Sequence edits in a nanobody designed against a HEPN domain-containing protein

The target was a HEPN domain-containing protein from Pseudoalteromonas. The site combined a helical surface with an adjoining loop. All structures and outcomes were computed, so each verdict reflects a predicted interface and not a measurement.

Target sequence: MSNTEINSHRMQTEEARRSSTSYWFGVAGKVIEDKLHQELSKNNTSYGWLFTPLVVLISFSCEAGLKSLLLKSNKQPKKTHDLFKLFTELDADTQDRIKKNIKSTEFEATLIKSSKTFEEWRYLESKAEGQKLNANLLFLKELNTGIHECLGVPSPFNHS

Starting nanobody sequence: QVQLQESGGGLVAAGGSLRLSCAASGNLDELGRIGWYRQAPGKERELVASIIDYSLYIYADSVKGRFTISRDNAKNTVYLAMASLKPEDTAVYYCAASDGESVSGGFLSAENMKYWGQGTQVTVSS

The predicted pose of the binder on its target:
Amino acid sequence: MSNTEINSHRMQTEEARRSSTSYWFGVAGKVIEDKLHQELSKNNTSYGWLFTPLVVLISFSCEAGLKSLLLKSNKQPKKTHDLFKLFTELDADTQDRIKKNIKSTEFEATLIKSSKTFEEWRYLESKAEGQKLNANLLFLKELNTGIHECLGVPSPFNHS
Amino acid sequence: QVQLQESGGGLVAAGGSLRLSCAASGNLDELGRIGWYRQAPGKERELVASIIDYSLYIYADSVKGRFTISRDNAKNTVYLAMASLKPEDTAVYYCAASDGESVSGGFLSAENMKYWGQGTQVTVSS
């Protein structure tokens, strides 16, 4: 096997693993969202803490999906959690396909505001006392759906 | 820093409809959690409906299918449309909000909501 064939096989394997990660983290996010909805509707408001892992799972699902799309285009993803940086490295056709699932007319600004969600939310215990974080859950779900459509995997957040 | 004002309460016959409004004095986009709570005499305050970040719409089981929460960011206002009202819906209704996820506890429990309106009475006659 040539060095070129070994590298191509490695990238295809990494692409598949990241696609699977993106899919299953999205599924896990949907499971948590359903439980959160169920318990809050019963006034079990302590379950509101599930919002934090929900945000983490969806944002990581988006990250893994973007990295898989880059590998599908023969691009090695940067070692970053920044969704904006990963998105802007996609080819124009893929960017346009993802944007079709986003209703906001301010896509770039919203993506920039959401770009560091995984970094900000996974270590909430290290935040200063009284510090507050907001997430754009609707945008993250729409972004996730667009990414999964481009990957050819089912979207757990699509109109069900 | 944020003030909430409810309006639209009143007396209505069973089966009737009301729409409550909650006008916010601060930037509504910075209020990551906003919703409606109610308290009937002798009962604890309970969640009625909430919008979390445009995507997660929560309704108490007792109001599902009859109440609809919505927000209008241009008017900096949140609404509760109430239909098919029942005498058991009689309560003081409060608009409440918080600036974001807190590391100290659940974000929709009443003790974690930072801003409260004064309340508006809804009375449903039989």

Both chains were numbered sequentially, without an antibody numbering scheme. Every edit was in the nanobody, and each candidate was built from and compared with the template, the best design up to that point.

The first candidate was I58Q/G105R/G106N. I58 in CDR2 rested against target H37 and L40, while both CDR3 glycines grazed target W49 and G106 also brushed T45. It was predicted to bind worse and could not be placed reliably. Lost hydrophobic packing or reduced loop flexibility may have been responsible.

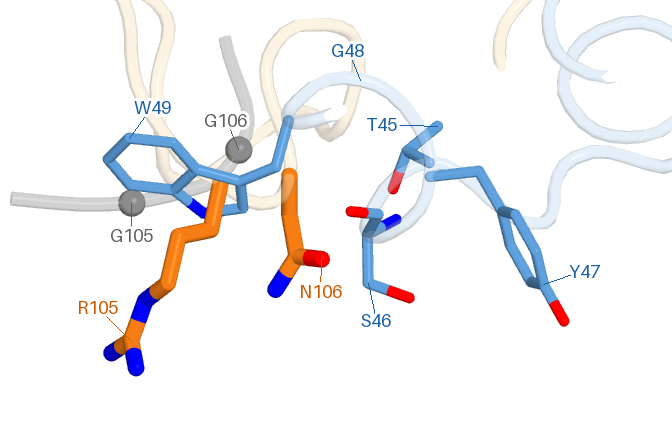
G105R/G106N near target T45 and W49, with old side chains gray, new ones orange and target residues blue. These views use one predicted model apiece and draw its polar contacts as dashes; the text follows the consensus of the predictions, so the two can differ.

V103I enlarged a CDR3 side chain lying against target L124. The predicted effect was neutral, and the template was kept. Isoleucine preserved that hydrophobic contact, while binder D99 lost a backbone hydrogen bond to target N134. The extra carbon apparently offered little.

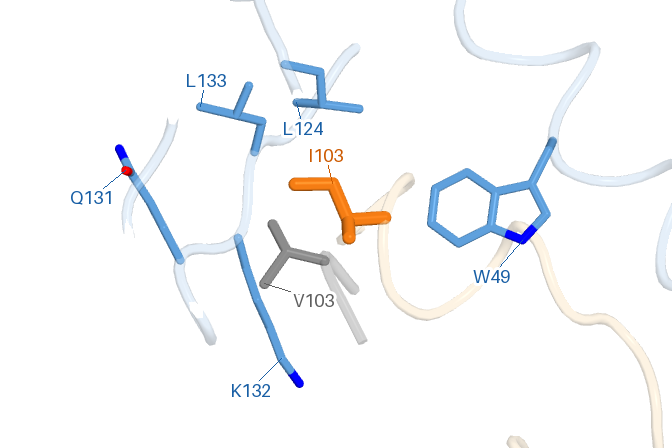
V103I with target W49, L124 and L133.

D53F/G100L replaced a CDR2 aspartate that met target A135, N136 and L137, and a CDR3 glycine that skimmed target K132, L133 and N134. The pair was computed to be unfavorable. Its binding geometry was uncertain, and neither bulky replacement could be blamed individually.

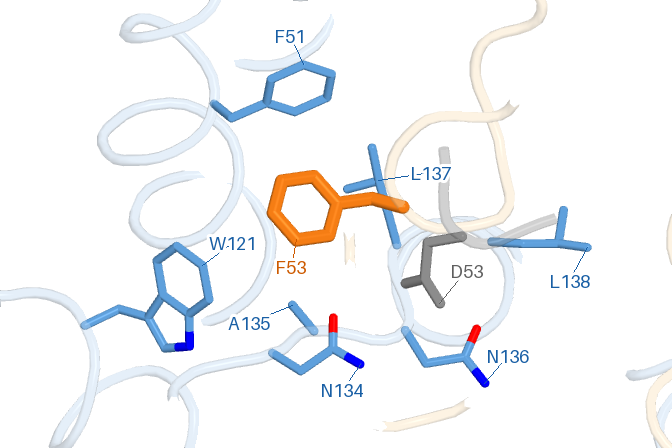
D53F with target F51 and N134 to L138.

Y57S shortened a CDR2 residue that formed a backbone hydrogen bond with target H37. It scored below the template, with no dependable placement. Serine can form the same backbone bond, so the contacts did not explain the loss.

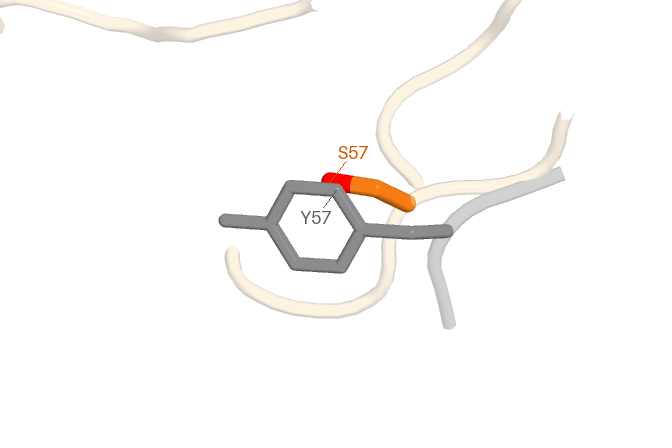
Y57S, with no target residue close enough to be drawn.

In S55D/I58V, the serine had contacted target L137 and L138 and hydrogen-bonded to K141, and the isoleucine had covered target H37 and L40. The edits were expected to reduce affinity and left the pose unresolved. Aspartate might pair with lysine, but a charge beside leucines could be costly, as could the shorter reach of valine.

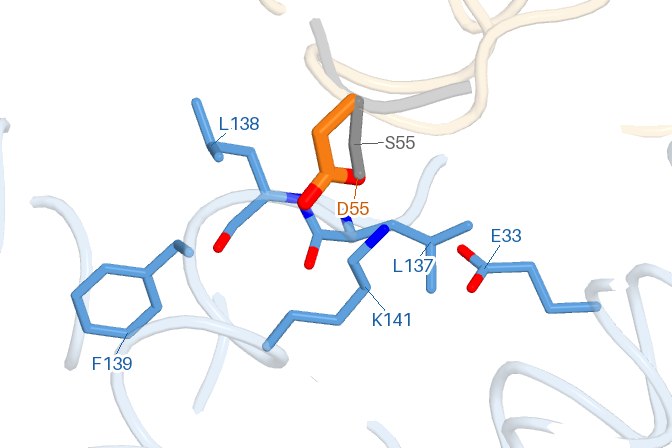
S55D with target E33, L137, L138 and K141.

S55R/Y57R/F107L altered the partners of target K141 and H37, along with a CDR3 ring that lay against target G48 and F51. The predicted effect was negative, and no trustworthy complex emerged. Repulsion between R55 and target K141 was one possible cause, and loss of aromatic rings another.

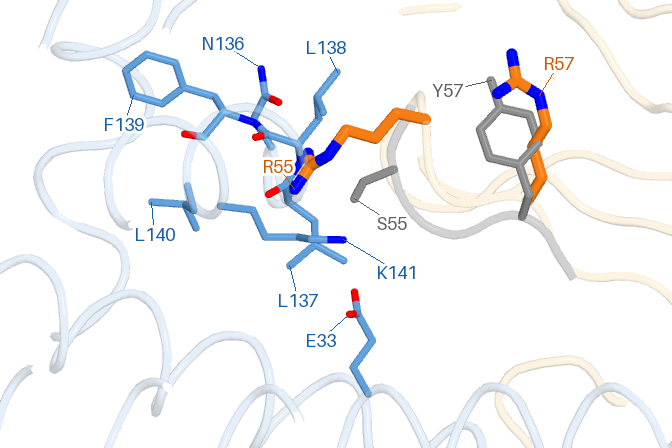
S55R/Y57R with target E33, L137, L138 and K141.

Y57T put a small, branched residue at the position whose backbone bonded to target H37. This candidate was predicted to bind worse and had no well-defined pose. Taken with Y57S, it suggested that the tyrosine ring might support the shape of CDR2.

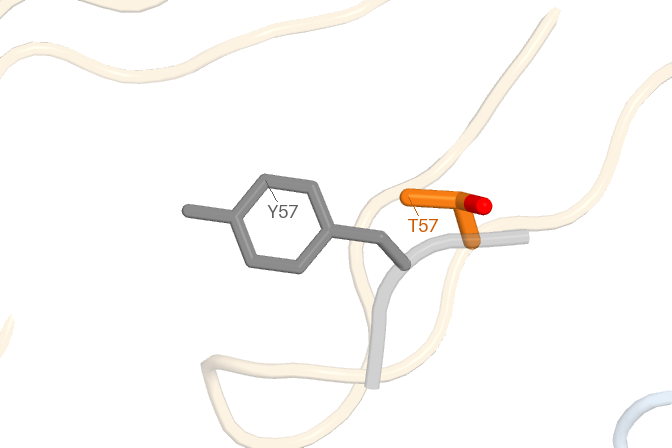
Y57T, with no target residue within drawing range.

Y54W/S55N/Y57T changed the CDR2 residues that met target L138, K141 and H37, respectively. It scored below the template, and its orientation was uncertain. Y57T had been unfavorable alone, so little could be learned about the other edits.

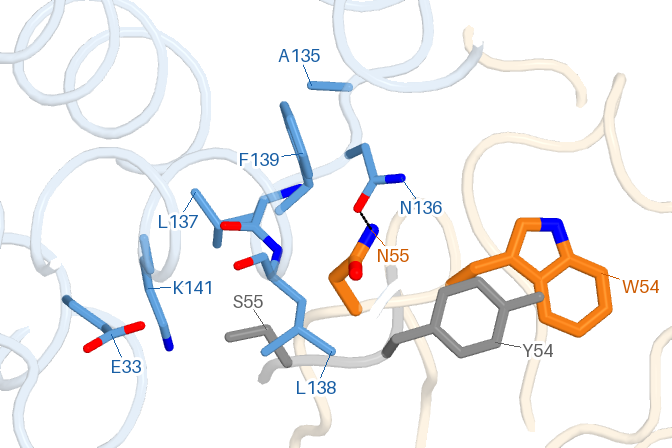
Y54W/S55N with target N136, L137, L138 and K141.

R33K/L108F replaced a CDR1 arginine resting on target F51 and a CDR3 leucine touching target L40. The combination was computed to be unfavorable and yielded no reliable arrangement. Lysine lacks the flat group with which arginine can stack on a ring, and phenylalanine may have been too bulky.

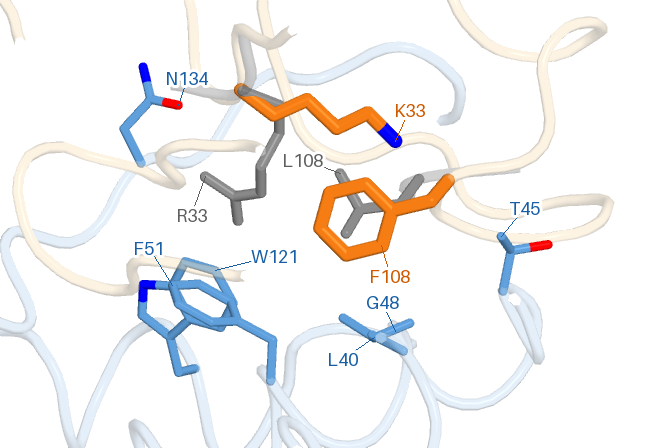
R33K/L108F with target L40, G48 and F51.

E30D/G105R changed peripheral residues, a CDR1 glutamate that grazed target N134 and the glycine near target W49. It was predicted to bind far better and became the template. D30 had no persistent target contact, and R105 only brushed W49. Elsewhere, binder D99 gained a salt bridge to target K132, V103 reached target K127, and F107 moved from target G48 and F51 to W49, while L108 left target L40. The benefit therefore seemed indirect, perhaps a rearrangement of CDR3, and could not be assigned to either edit.

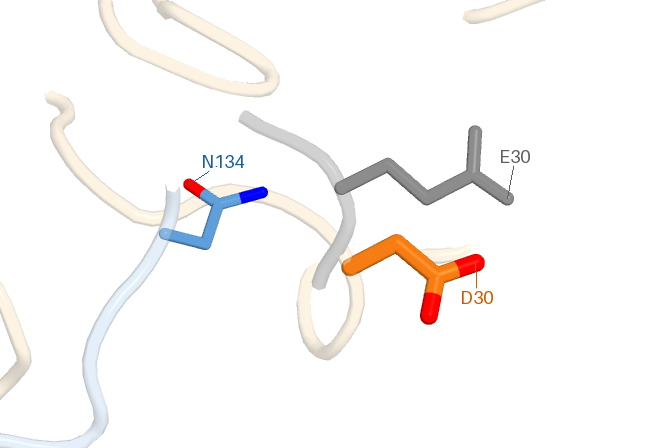
E30D with target N134.

G32Q/L56I altered a CDR1 glycine with no lasting target contact and a CDR2 leucine then lying against target E33 and L137. The predicted effect was negative. Q32 only skimmed target N134 and A135, and I56 exchanged E33 for H37. Binder F107 and L108 regained target F51 and L40, but V103 lost target K127 and F107 lost T52, so the edits may have disturbed the fit of CDR3.

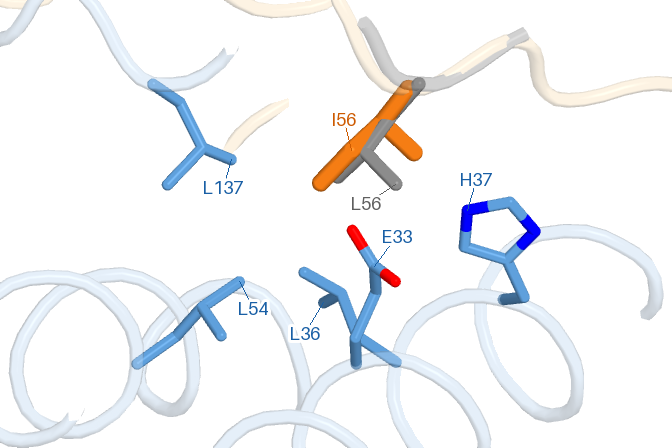
L56I with target E33, L36, H37 and L137.

G100E/E101L/S104G edited CDR3 along the target loop, where G100 grazed K132 to N134, E101 shared a backbone hydrogen bond with L133, and S104 brushed E129 and G130. It was expected to reduce affinity. The pose shifted, with E100 against target G130, G104 near W49, and L101 touching L124 and bonding through its backbone to G130 and Q131. Binder D99 lost its bond to target N134. The loops seemed to have paired in a less suitable register.

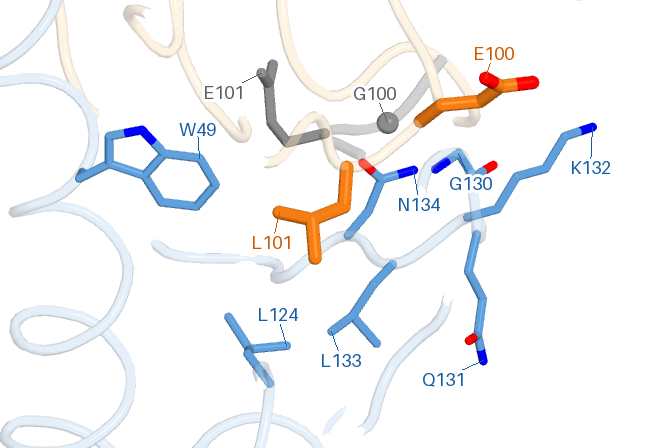
G100E/E101L with target L124 and G130 to N134.

G32Q/I58Q/S102A replaced the noncontacting CDR1 glycine, the isoleucine on target H37 and L40, and a CDR3 serine at the edge of target G130 to K132. It scored far below the template and could not be positioned with confidence. Both I58Q candidates had lost ground, consistent with a hydrophobic preference there, although other edits always accompanied it.

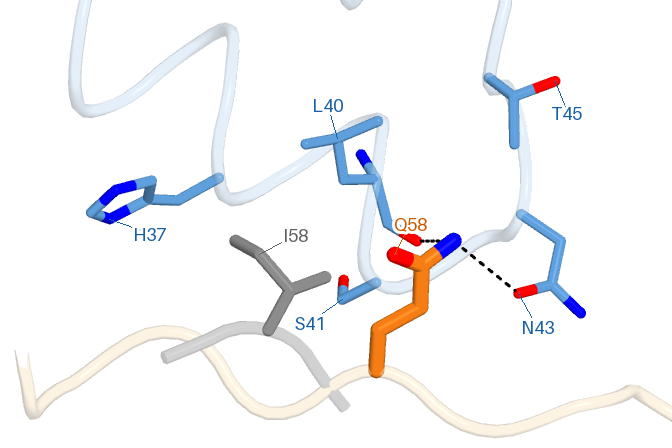
I58Q with target H37, L40 and S41.

G100E was then tested alone, at the glycine bordering target K132 to N134. It was computed to be unfavorable. The glutamate only grazed target Q131 to L133 and formed no salt bridge with K132. Despite added CDR3 packing, hydrogen bonds from binder S55 to target K141 and from D99 to N134 disappeared, suggesting that a long, charged side chain fitted poorly.

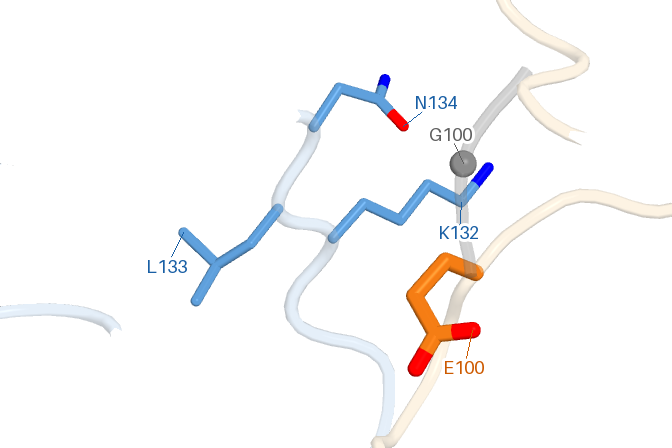
G100E with target K132, L133 and N134.

D53Y/G100S/S104N changed the aspartate then touching target L137 and the CDR3 residues lightly contacting target K132 to N134 and E129 to G130. It was expected to enhance affinity and was carried forward. Y53 lay against target F51 and made a backbone hydrogen bond with L138, while S100 met target K132 and N104 met E129. Binder Y54 and V103 gained target N136 and Q131, respectively, although the D99 salt bridge was lost. Aromatic packing and compact polar residues along the loop plausibly contributed.

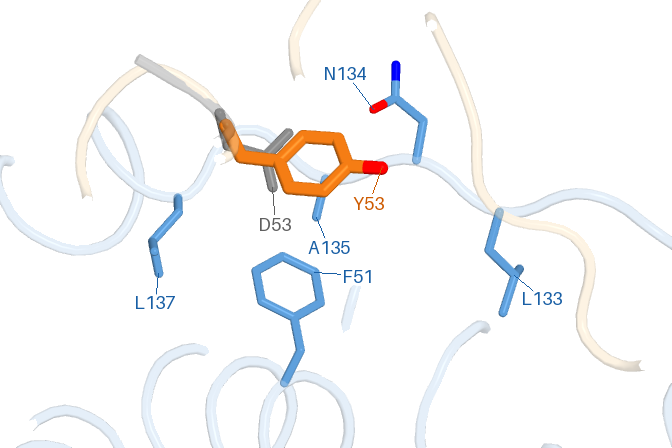
D53Y with target F51, A135 and L137.

K114Y replaced a CDR3 lysine that sat close to the likewise positive target K132. The predicted effect was positive, and this candidate became the template. Y114 packed against K132, probably both relieving repulsion and offering a ring to the lysine's hydrocarbon stem.

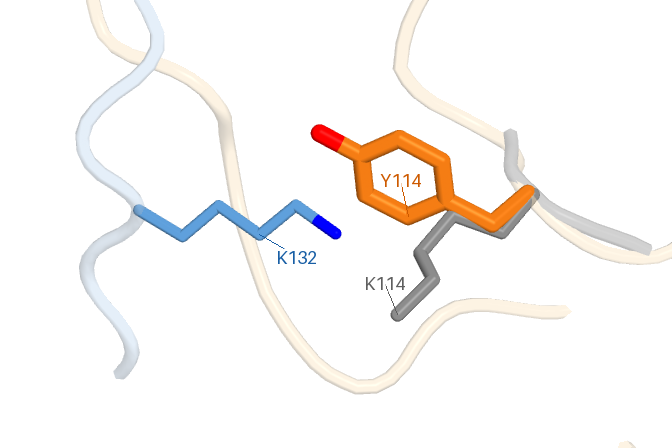
K114Y with target K132.

Y53D restored the original aspartate where tyrosine now contacted target F51 and shared a backbone hydrogen bond with L137. It was predicted to bind far worse. D53 still touched F51, but the bond was gone and the pose shifted. New contacts by binder F107 and L108 came with the loss of Y54 packing on target N136 and of backbone bonds from Y59 to target S41 and E101 to L133. This single edit suggested that Y53 helped hold the whole interface in place.

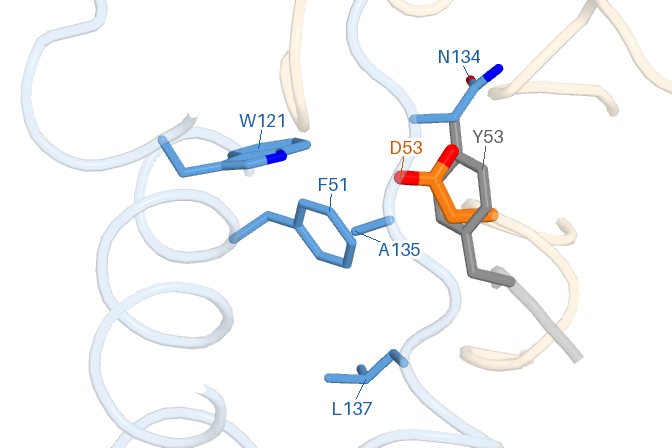
Y53D with target F51, W121 and L137.

The best design carried E30D/D53Y/G100S/S104N/G105R/K114Y. It had a confidently modelled interface and was predicted to bind far better than the starting nanobody.

Final nanobody sequence: QVQLQESGGGLVAAGGSLRLSCAASGNLDDLGRIGWYRQAPGKERELVASIIYYSLYIYADSVKGRFTISRDNAKNTVYLAMASLKPEDTAVYYCAASDSESVNRGFLSAENMYYWGQGTQVTVSS

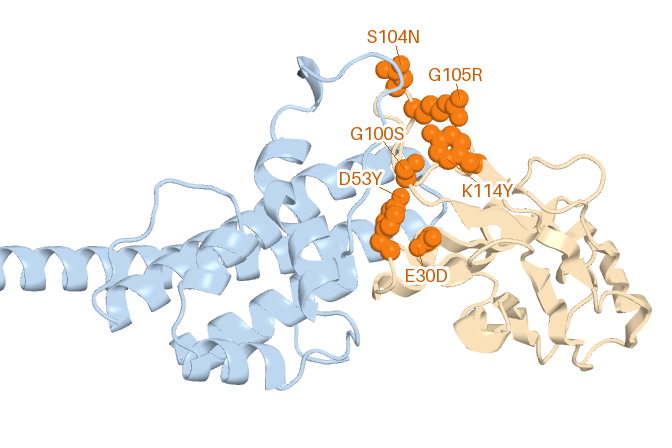
The final complex, with the target pale blue, the binder pale orange and side chains differing from the start as orange spheres.

Overall, the predictions favored tyrosine at binder position 53 against target F51, and tyrosine rather than lysine at 114 beside target K132. They favored keeping the rest of CDR2, with Y54 on target L138, a small polar S55 bonded to K141, Y57 intact, and hydrophobic L56 and I58 around H37. In CDR3, the preferred model placed compact polar S100 and N104 along the target loop, the backbones of E101 and V103 against target L133 and Q131, and hydrophobic F107 and L108 on target W49 and F51, respectively. D30 and R105 were supported only as a pair. The clearest choices to avoid were aspartate at 53, serine or threonine at 57, and glutamate at 100, while replacements at 55 and 58 were disfavored only in combinations.